Interviewer: The starting design is an antibody Fv against a bacterial ribosome-associated protein, or possibly one domain of it.

Target: MPPRSPIPQPVIVRAVPIELCQFLKFGGLTGTGGEAKQVISQGLVTLNGTVETQKRKKLLAGDQVTYDGKTLVVALA

Starting design: VH: QVQLVQSGAEVKKPGASVKVSCKASGYTFTDHDLNWMRQAPGQGLEWMGWIDPSNGEKTYADKFQGRVTFTLDTSISTAYMELSRLRSDDTAVYYCAREEDEETWSNIIDIWGQGTLVTVSS VL: DVVMTQSPLSLPVTLGQPASISCRSSQSLILGEDLTFLHWYLQKPGQSPQLLIYEISNRYSGVPDRFSGSGSGTDFTLKISRVEAEDVGVYYCMQNLQDPFTFGQGTKLEIK

Structure prediction before any mutation:
């Protein structure tokens, strides 16, 4: 059986939509926007369980982003 | 050194189309999004949209939907903006500009082309 | 659309004196606690715009330290501590949090 998914950690944003690459950077999953673009284009990021390669994919409240074993969820303040 | 060099000024009649080129040098073309802006004479700046050279993903500002097309030729590190059904109020300097995201968190536009004057007159 | 409103639109300044430019956004530009999508550009006469300040207060490479930015949420200020002749031009605030990206109307700084 696969290990249990990490418990999603909410990341509070003040506005949606937010771009996937902005969210990776803002949520601390990557250090720079360039790093975010690279890992997304390499297919290392999933959005709601599906690999996402569009770096400017618009995210809404409740969307879950996974990279490097960490899952964050978009939470609107 | 990072540089965006645009094609020369153009004079067009109403109803025609114009295609402005933007050639990048000094960086990896596919690593940075390009934005297009325009500035009517004596006026402020207006964003037209962006394109991602790595995969062709793009967004057009709603005002230009249906009239603008962004294209690429990655073999020569060049982006193009084509604006159709030109009107006199499309007279402006058109800019391409690169996003920087190595030092910024917000994908800021840092390097601009020299601008291309497009004049639309009968 | 996020409307960016600058004041004043015209700013004559005596050489060596401070200058201050205000920018207001119609919506909060904060994404989170310390990330705000507000930037400042200078367009010198006959030139393309150049980045001065990004994310409220960070000076872009090569920008003199007499330029500083401050603000929060929807209210932002660009300050020049001592205006020099090379500072002449039109200053724009700009937001890139929400599509369409929008600029303020511009503030024309002139030496009087």
């Amino acid at each position: 059986m696969p290990p249990r998914s990490p418990i999603p950690q909410p990341v509070i944003v003040r506005a949606v939509p937010i771009e996937l690459c902005q969210f990776l950077k803002f949520g601390g999953l990557t250090g720079t926007g360039g790093e975010a673009k690279q890992v997304i284009s390499q297919g290392l990021v999933t959005l709601n369980g599906t690999v996402e390669t569009q770096k400017r994919k618009k995210l809404l409240a409740g969307d879950q982003v996974t990279y490097d074993g960490k899952t964050l969820v978009v939470a609107l303040a | 050194q990072v540089q965006l060099v645009q094609s020369g000024a153009e004079v067009k009649k109403p109803g025609a189309s114009v295609k402005v080129s933007c050639k990048a040098s000094g960086y990896t073309f596919t690593d940075h999004d390009l934005n297009w802006m325009r500035q009517a004479p004596g006026q402020g700046l207006e964003w037209m949209g962006w394109i991602d050279p790595s995969n062709g993903e793009k967004t057009y500002a709603d005002k230009f939907q249906g009239r603008v097309t962004f294209t690429l030729d990655t073999s020569i590190s060049t982006a193009y903006m084509e604006l159709s059904r030109l009107r006199s109020d499309d007279t402006a300097v058109y800019y391409c500009a690169r996003e920087e995201d190595e030092e910024t968190w917000s994908n800021i536009i840092d390097i601009w082309g020299q601008g291309t004057l497009v004049t639309v007159s009968s | 659309d996020v409307v960016m409103t600058q004041s004043p639109l015209s700013l004559p300044v005596t050489l060596g004196q401070p200058a201050s430019i205000s920018c207001r956004s119609s919506q909060s530009l904060i994404l989170g606690e310390d990330l705000t999508f507000l930037h400042w550009y200078l367009q010198k006469p006959g030139q393309s715009p150049q980045l001065l300040i990004y994310e409220i207060s960070n000076r872009y490479s090569g920008v003199p330290d007499r330029f500083s930015g401050s603000g929060s949420g929807t209210d932002f200020t660009l300050k020049i501590s001592r205006v020099e002749a090379e500072d002449v031009g039109v200053y724009y605030c700009m937001q890139n949090l929400q599509d369409p990206f929008t600029f303020g109307q511009g503030t024309k700084l002139e030496i009087k």

How does it sit?

Designer: All structures and binding effects here are computed, not measured. HC and LC mark the binder's heavy and light chains, each numbered sequentially; unmarked residues are the target's.

Acidic HC residues face Lys37, Lys55 and Arg56, while HC Trp105 rests against Lys25. The first LC binding loop, CDR-L1, covers a hydrophobic patch of Val13, Ile18 and Phe26. Each candidate is compared with the template, the best design so far.

Interviewer: LC Phe101, in CDR-L3, only grazes Arg56. What does LC Phe101 to Tyr do?

Designer: It is predicted to bind far better and becomes the template. The added hydroxyl hydrogen-bonds to Arg56, a likely source of the gain. The pose also shifts, giving HC Glu102 and HC Glu103 backbone hydrogen bonds to the stretch from Thr32 to Gly34.

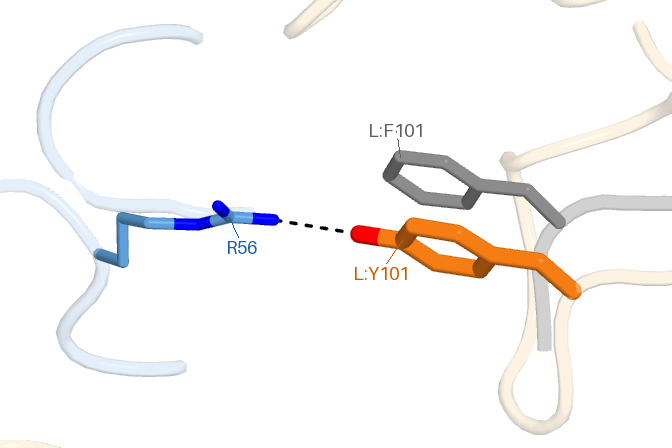
LC Phe101 to Tyr beside Arg56, with the old side chain gray, the new one orange and the target blue. Dashes in these pictures mark polar contacts in a single prediction; only those that persist from model to model count as bonds in the text.

Interviewer: In this template, HC Trp105 of CDR-H3 lies against Gln22, Lys25 and Gly31 through Gly33, and hydrogen-bonds to Cys21 and Gln22. What about HC Trp105 to Lys?

Designer: That is predicted to destabilize the complex greatly. Lysine keeps only the Lys25 contact, and the pose moves. It probably suffers both from losing the broad ring and from putting positive charge beside a target lysine.

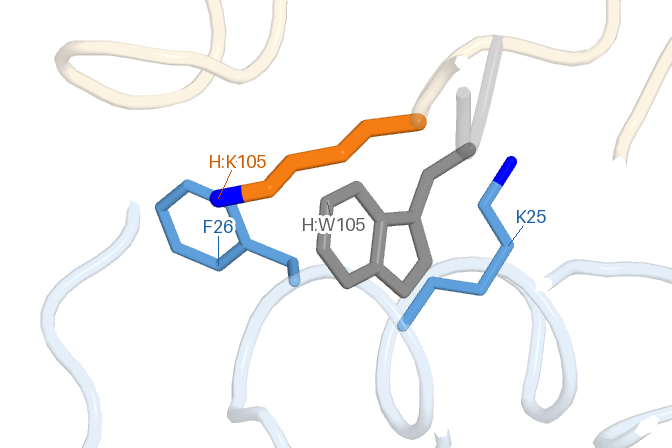
HC Trp105 to Lys near Lys25 and Phe26, with the old binder laid onto the new pose.

Interviewer: LC Asp34, in CDR-L1, forms a salt bridge with Lys25. How does LC Asp34 to Tyr fare?

Designer: It is far inferior by the score. No reliable pose emerges, so its contacts are unknown, though losing the charge pair is a plausible cause.

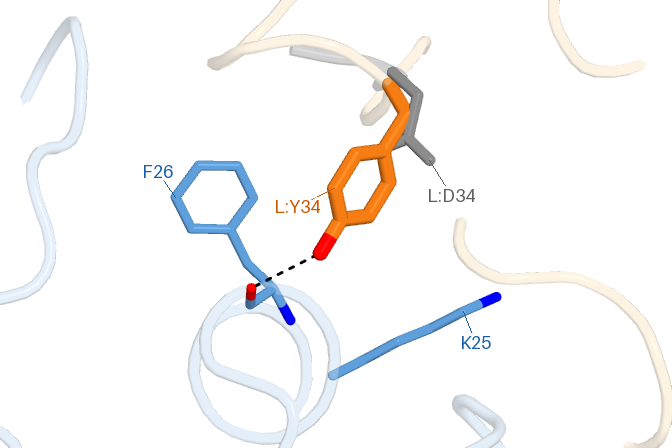
LC Asp34 to Tyr, with Lys25 and Phe26.

Interviewer: Its neighbor LC Leu35 leans on Lys25 and Phe26. And LC Leu35 to Ile?

Designer: The substitution is predicted to impair binding severely. Isoleucine hardly reaches Phe26, and the binder shifts. The two side chains are equal in size, but branching nearer the backbone seems to spoil the fit.

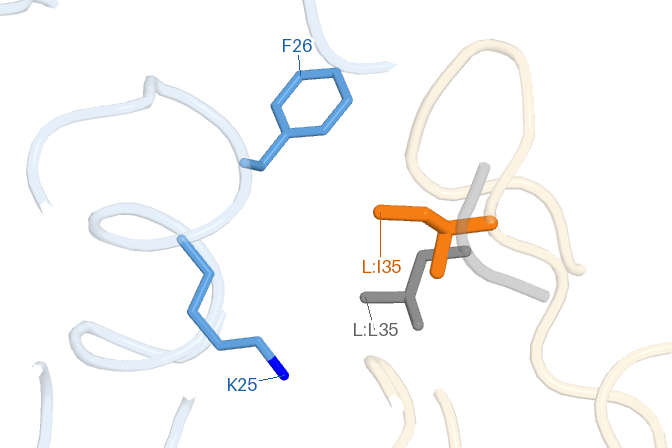
LC Leu35 to Ile, with Lys25 and Phe26.

Interviewer: LC Leu31, in the same loop, touches Ala15, Ile18, Gln22 and Phe26, and its backbone pairs with that of Arg14. What happens with LC Leu31 to Asp?

Designer: It is predicted to bind far worse, and the binder cannot be placed with confidence. Presumably this largely hydrophobic patch cannot compensate a carboxylate for the water it must shed.

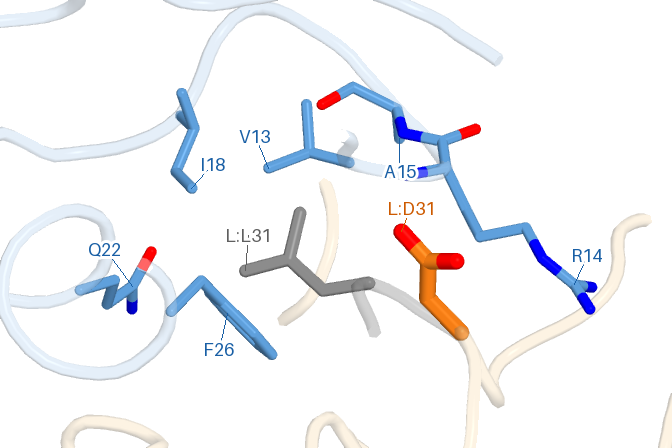
LC Leu31 to Asp laid onto the earlier pose, among Val13, Arg14, Ala15, Ile18, Gln22 and Phe26.

Interviewer: HC Glu103, in CDR-H3, shares a backbone hydrogen bond with Gly33. What of HC Glu103 to Arg?

Designer: This one is predicted to be harmful. Arginine finds no lasting contact, and the pose changes. Although the old bond used only backbone atoms, the side chain's charge may matter near so many basic target residues.

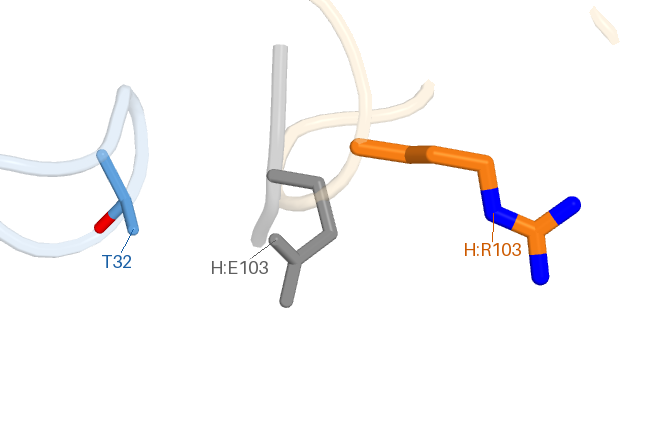
HC Glu103 to Arg, with Thr32.

Interviewer: HC Trp50, in CDR-H2, lies against Arg56. How does HC Trp50 to Ala compare?

Designer: It is predicted to destabilize the complex markedly. Alanine scarcely meets Arg56, and the binder settles differently. An aromatic face suits arginine's flat, charged group, and a methyl probably cannot replace it.

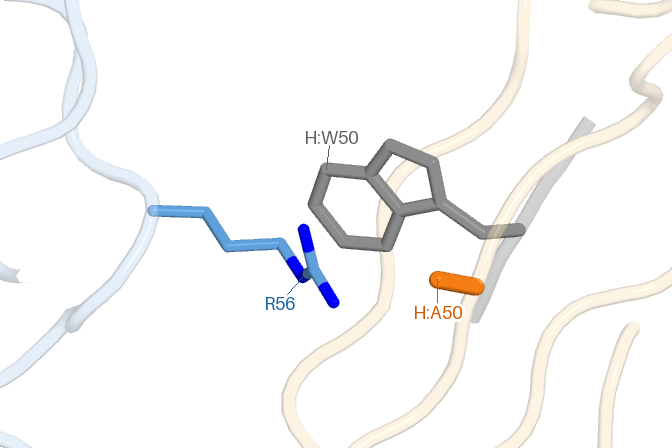
HC Trp50 to Ala, with Arg56.

Interviewer: Back at HC Trp105, with its contacts around Gln22, Lys25 and Gly33, what does HC Trp105 to Gln give?

Designer: A candidate that is inferior by the score. The pose shifts, and glutamine touches only Lys25. Lost packing is the likely cost, and the smaller penalty than with lysine suggests that charge matters too.

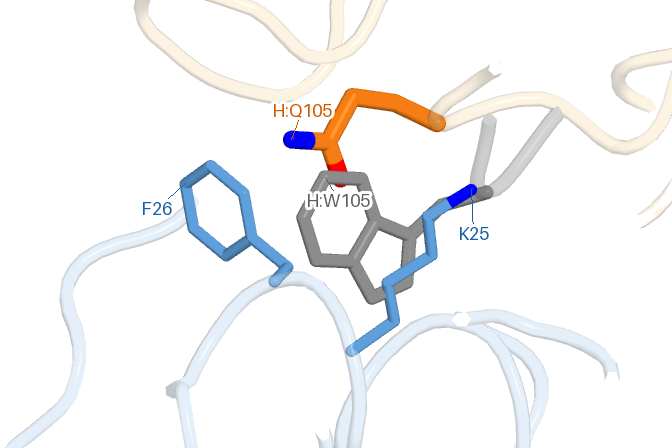
HC Trp105 to Gln near Lys25 and Phe26, with the old binder laid onto the new pose.

Interviewer: LC Gly32, in CDR-L1, just brushes Arg14 and Phe26. What about LC Gly32 to Ile?

Designer: It is predicted to improve binding, and joins LC Tyr101 in the template. Isoleucine settles against Phe26, probably covering hydrophobic surface that glycine leaves open. In the shifted pose, HC Trp105 also reaches Phe26, and HC Glu57 engages Arg56. The backbone bonds from HC Glu102 and HC Glu103 disappear, as in several inferior candidates, so their loss alone is unlikely to explain those results.

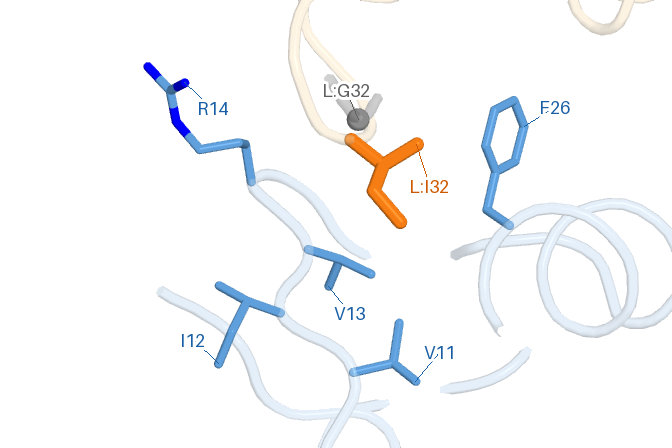
LC Gly32 to Ile, with Val11 through Arg14 and Phe26.

Interviewer: With that isoleucine resting on Phe26, how does LC Ile32 to Leu do?

Designer: It is predicted to bind worse. Leucine keeps Phe26 and even adds Val13, so the contacts do not explain the result.

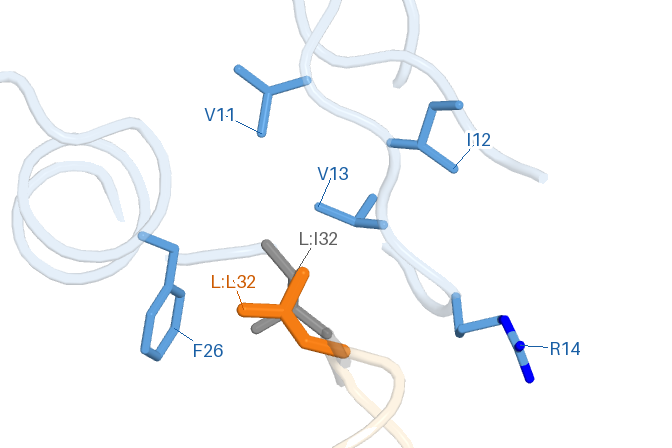
LC Ile32 to Leu, with Val11 through Arg14 and Phe26.

Interviewer: LC Asp99, in CDR-L3, makes a salt bridge with Lys58. What follows from LC Asp99 to Thr?

Designer: The substitution is predicted to be very harmful. Threonine makes only glancing contact with Lys58. It is polar but uncharged, which points to the missing salt bridge as the cause.

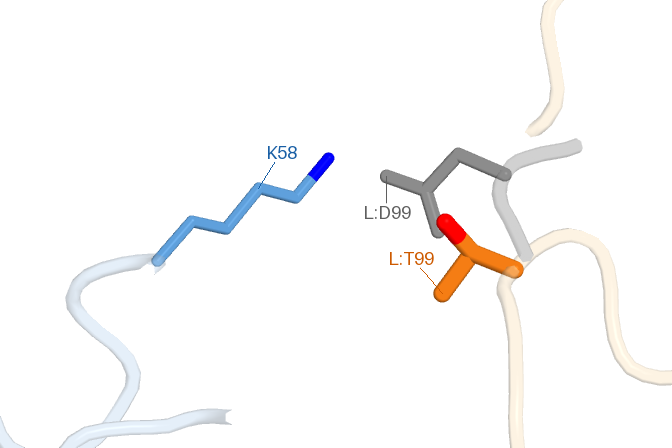
LC Asp99 to Thr, with Lys58.

Interviewer: HC Trp50 still sits against Arg56. And HC Trp50 to Gln?

Designer: By the score, it is far inferior. Glutamine both touches Arg56 and hydrogen-bonds to it, but HC Glu57 and LC Tyr101 lose their own hydrogen bonds to that residue. Taken with alanine, this suggests that the large ring offers something a small or polar side chain cannot.

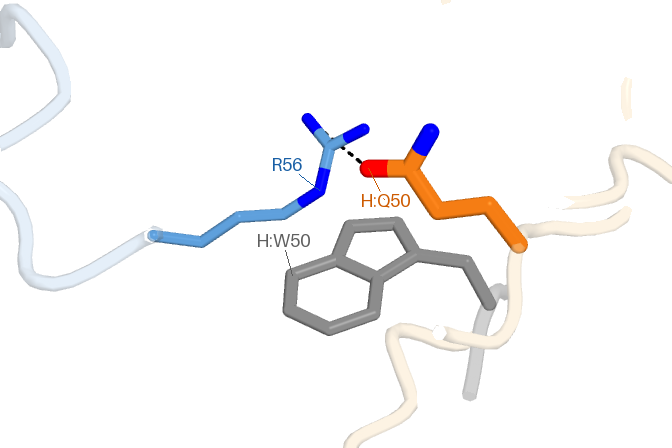
HC Trp50 to Gln, with Arg56.

Interviewer: LC Gln98, in CDR-L3, hydrogen-bonds to the backbone of Val16. What does LC Gln98 to Leu do?

Designer: It is predicted to impair binding. Leucine merely skims Val16 and Pro17. Its side chain cannot hydrogen-bond, and it apparently gains too little packing in exchange.

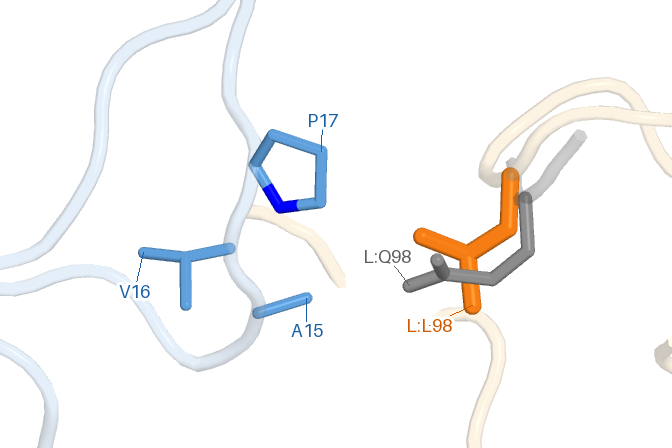
LC Gln98 to Leu, with Ala15, Val16 and Pro17.

Interviewer: Returning to the salt bridge with Lys58, what about LC Asp99 to Ile?

Designer: That candidate is predicted to bind much worse. Isoleucine has little contact with Lys58, and LC Gln98 loses its bond to Val16. With polar and hydrophobic replacements both faring poorly, negative charge looks like the important feature.

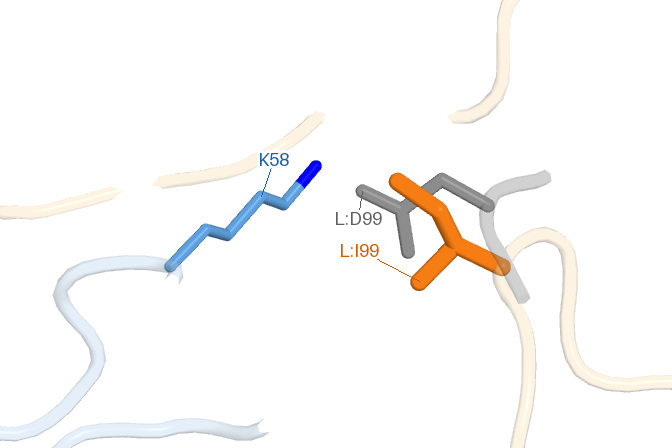
LC Asp99 to Ile, with Lys58.

Interviewer: HC Trp105 now contacts Lys25, Phe26, Thr32 and Gly33, with a backbone hydrogen bond to Gln22. How does HC Trp105 to Glu fare?

Designer: It is predicted to stabilize the complex and becomes the template. Glutamate keeps the Gln22 bond and the packing against Lys25 and Phe26, while giving up Thr32 and Gly33. No salt bridge appears, but general attraction to the basic surface may outweigh the lost ring. That fits the order of glutamate, glutamine and lysine, although the latter two come from an earlier template.

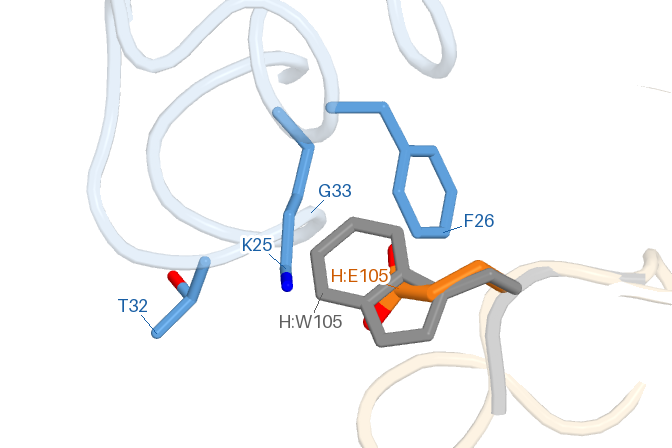
HC Trp105 to Glu, with Lys25, Phe26, Thr32 and Gly33.

Interviewer: Which candidate ranks highest overall?

Designer: The one combining LC Phe101 to Tyr, LC Gly32 to Ile and HC Trp105 to Glu. It is predicted to bind far better than the start, with a confidently modelled interface.

Final design: VH: QVQLVQSGAEVKKPGASVKVSCKASGYTFTDHDLNWMRQAPGQGLEWMGWIDPSNGEKTYADKFQGRVTFTLDTSISTAYMELSRLRSDDTAVYYCAREEDEETESNIIDIWGQGTLVTVSS VL: DVVMTQSPLSLPVTLGQPASISCRSSQSLILIEDLTFLHWYLQKPGQSPQLLIYEISNRYSGVPDRFSGSGSGTDFTLKISRVEAEDVGVYYCMQNLQDPYTFGQGTKLEIK

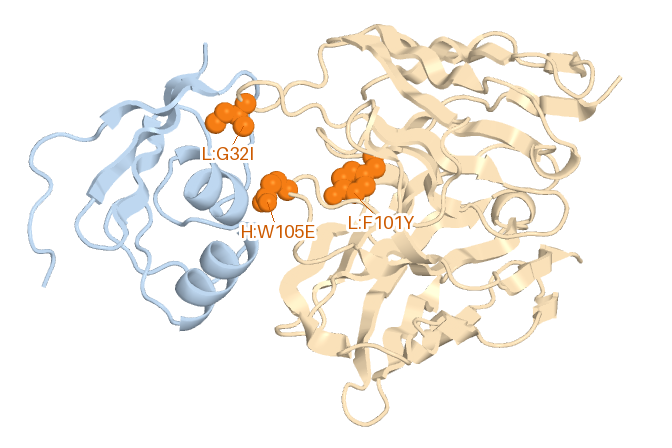
The final complex, with the target pale blue, the binder pale orange and side chains that differ from the start as orange spheres.

Interviewer: What does this target want from a binder?

Designer: The predictions favor surrounding Arg56 with an aromatic ring from HC Trp50, a hydroxyl from LC Tyr101 and acids such as HC Asp33 and HC Glu99. They also favor negative charge near the lysines: LC Asp99 at Lys58, HC Glu105 beside Lys25, and a retained LC Asp34. LC Gln98 supplies a hydrogen bond to the Val16 backbone.

On the patch around Ile18 and Phe26, they favor hydrophobic side chains of particular shapes: LC Leu31, LC Ile32 and LC Leu35. They argue against putting charge at LC position 31, adding basic residues at HC positions 103 or 105, removing the ring at HC position 50, neutralizing LC Asp99, or treating leucine and isoleucine as interchangeable.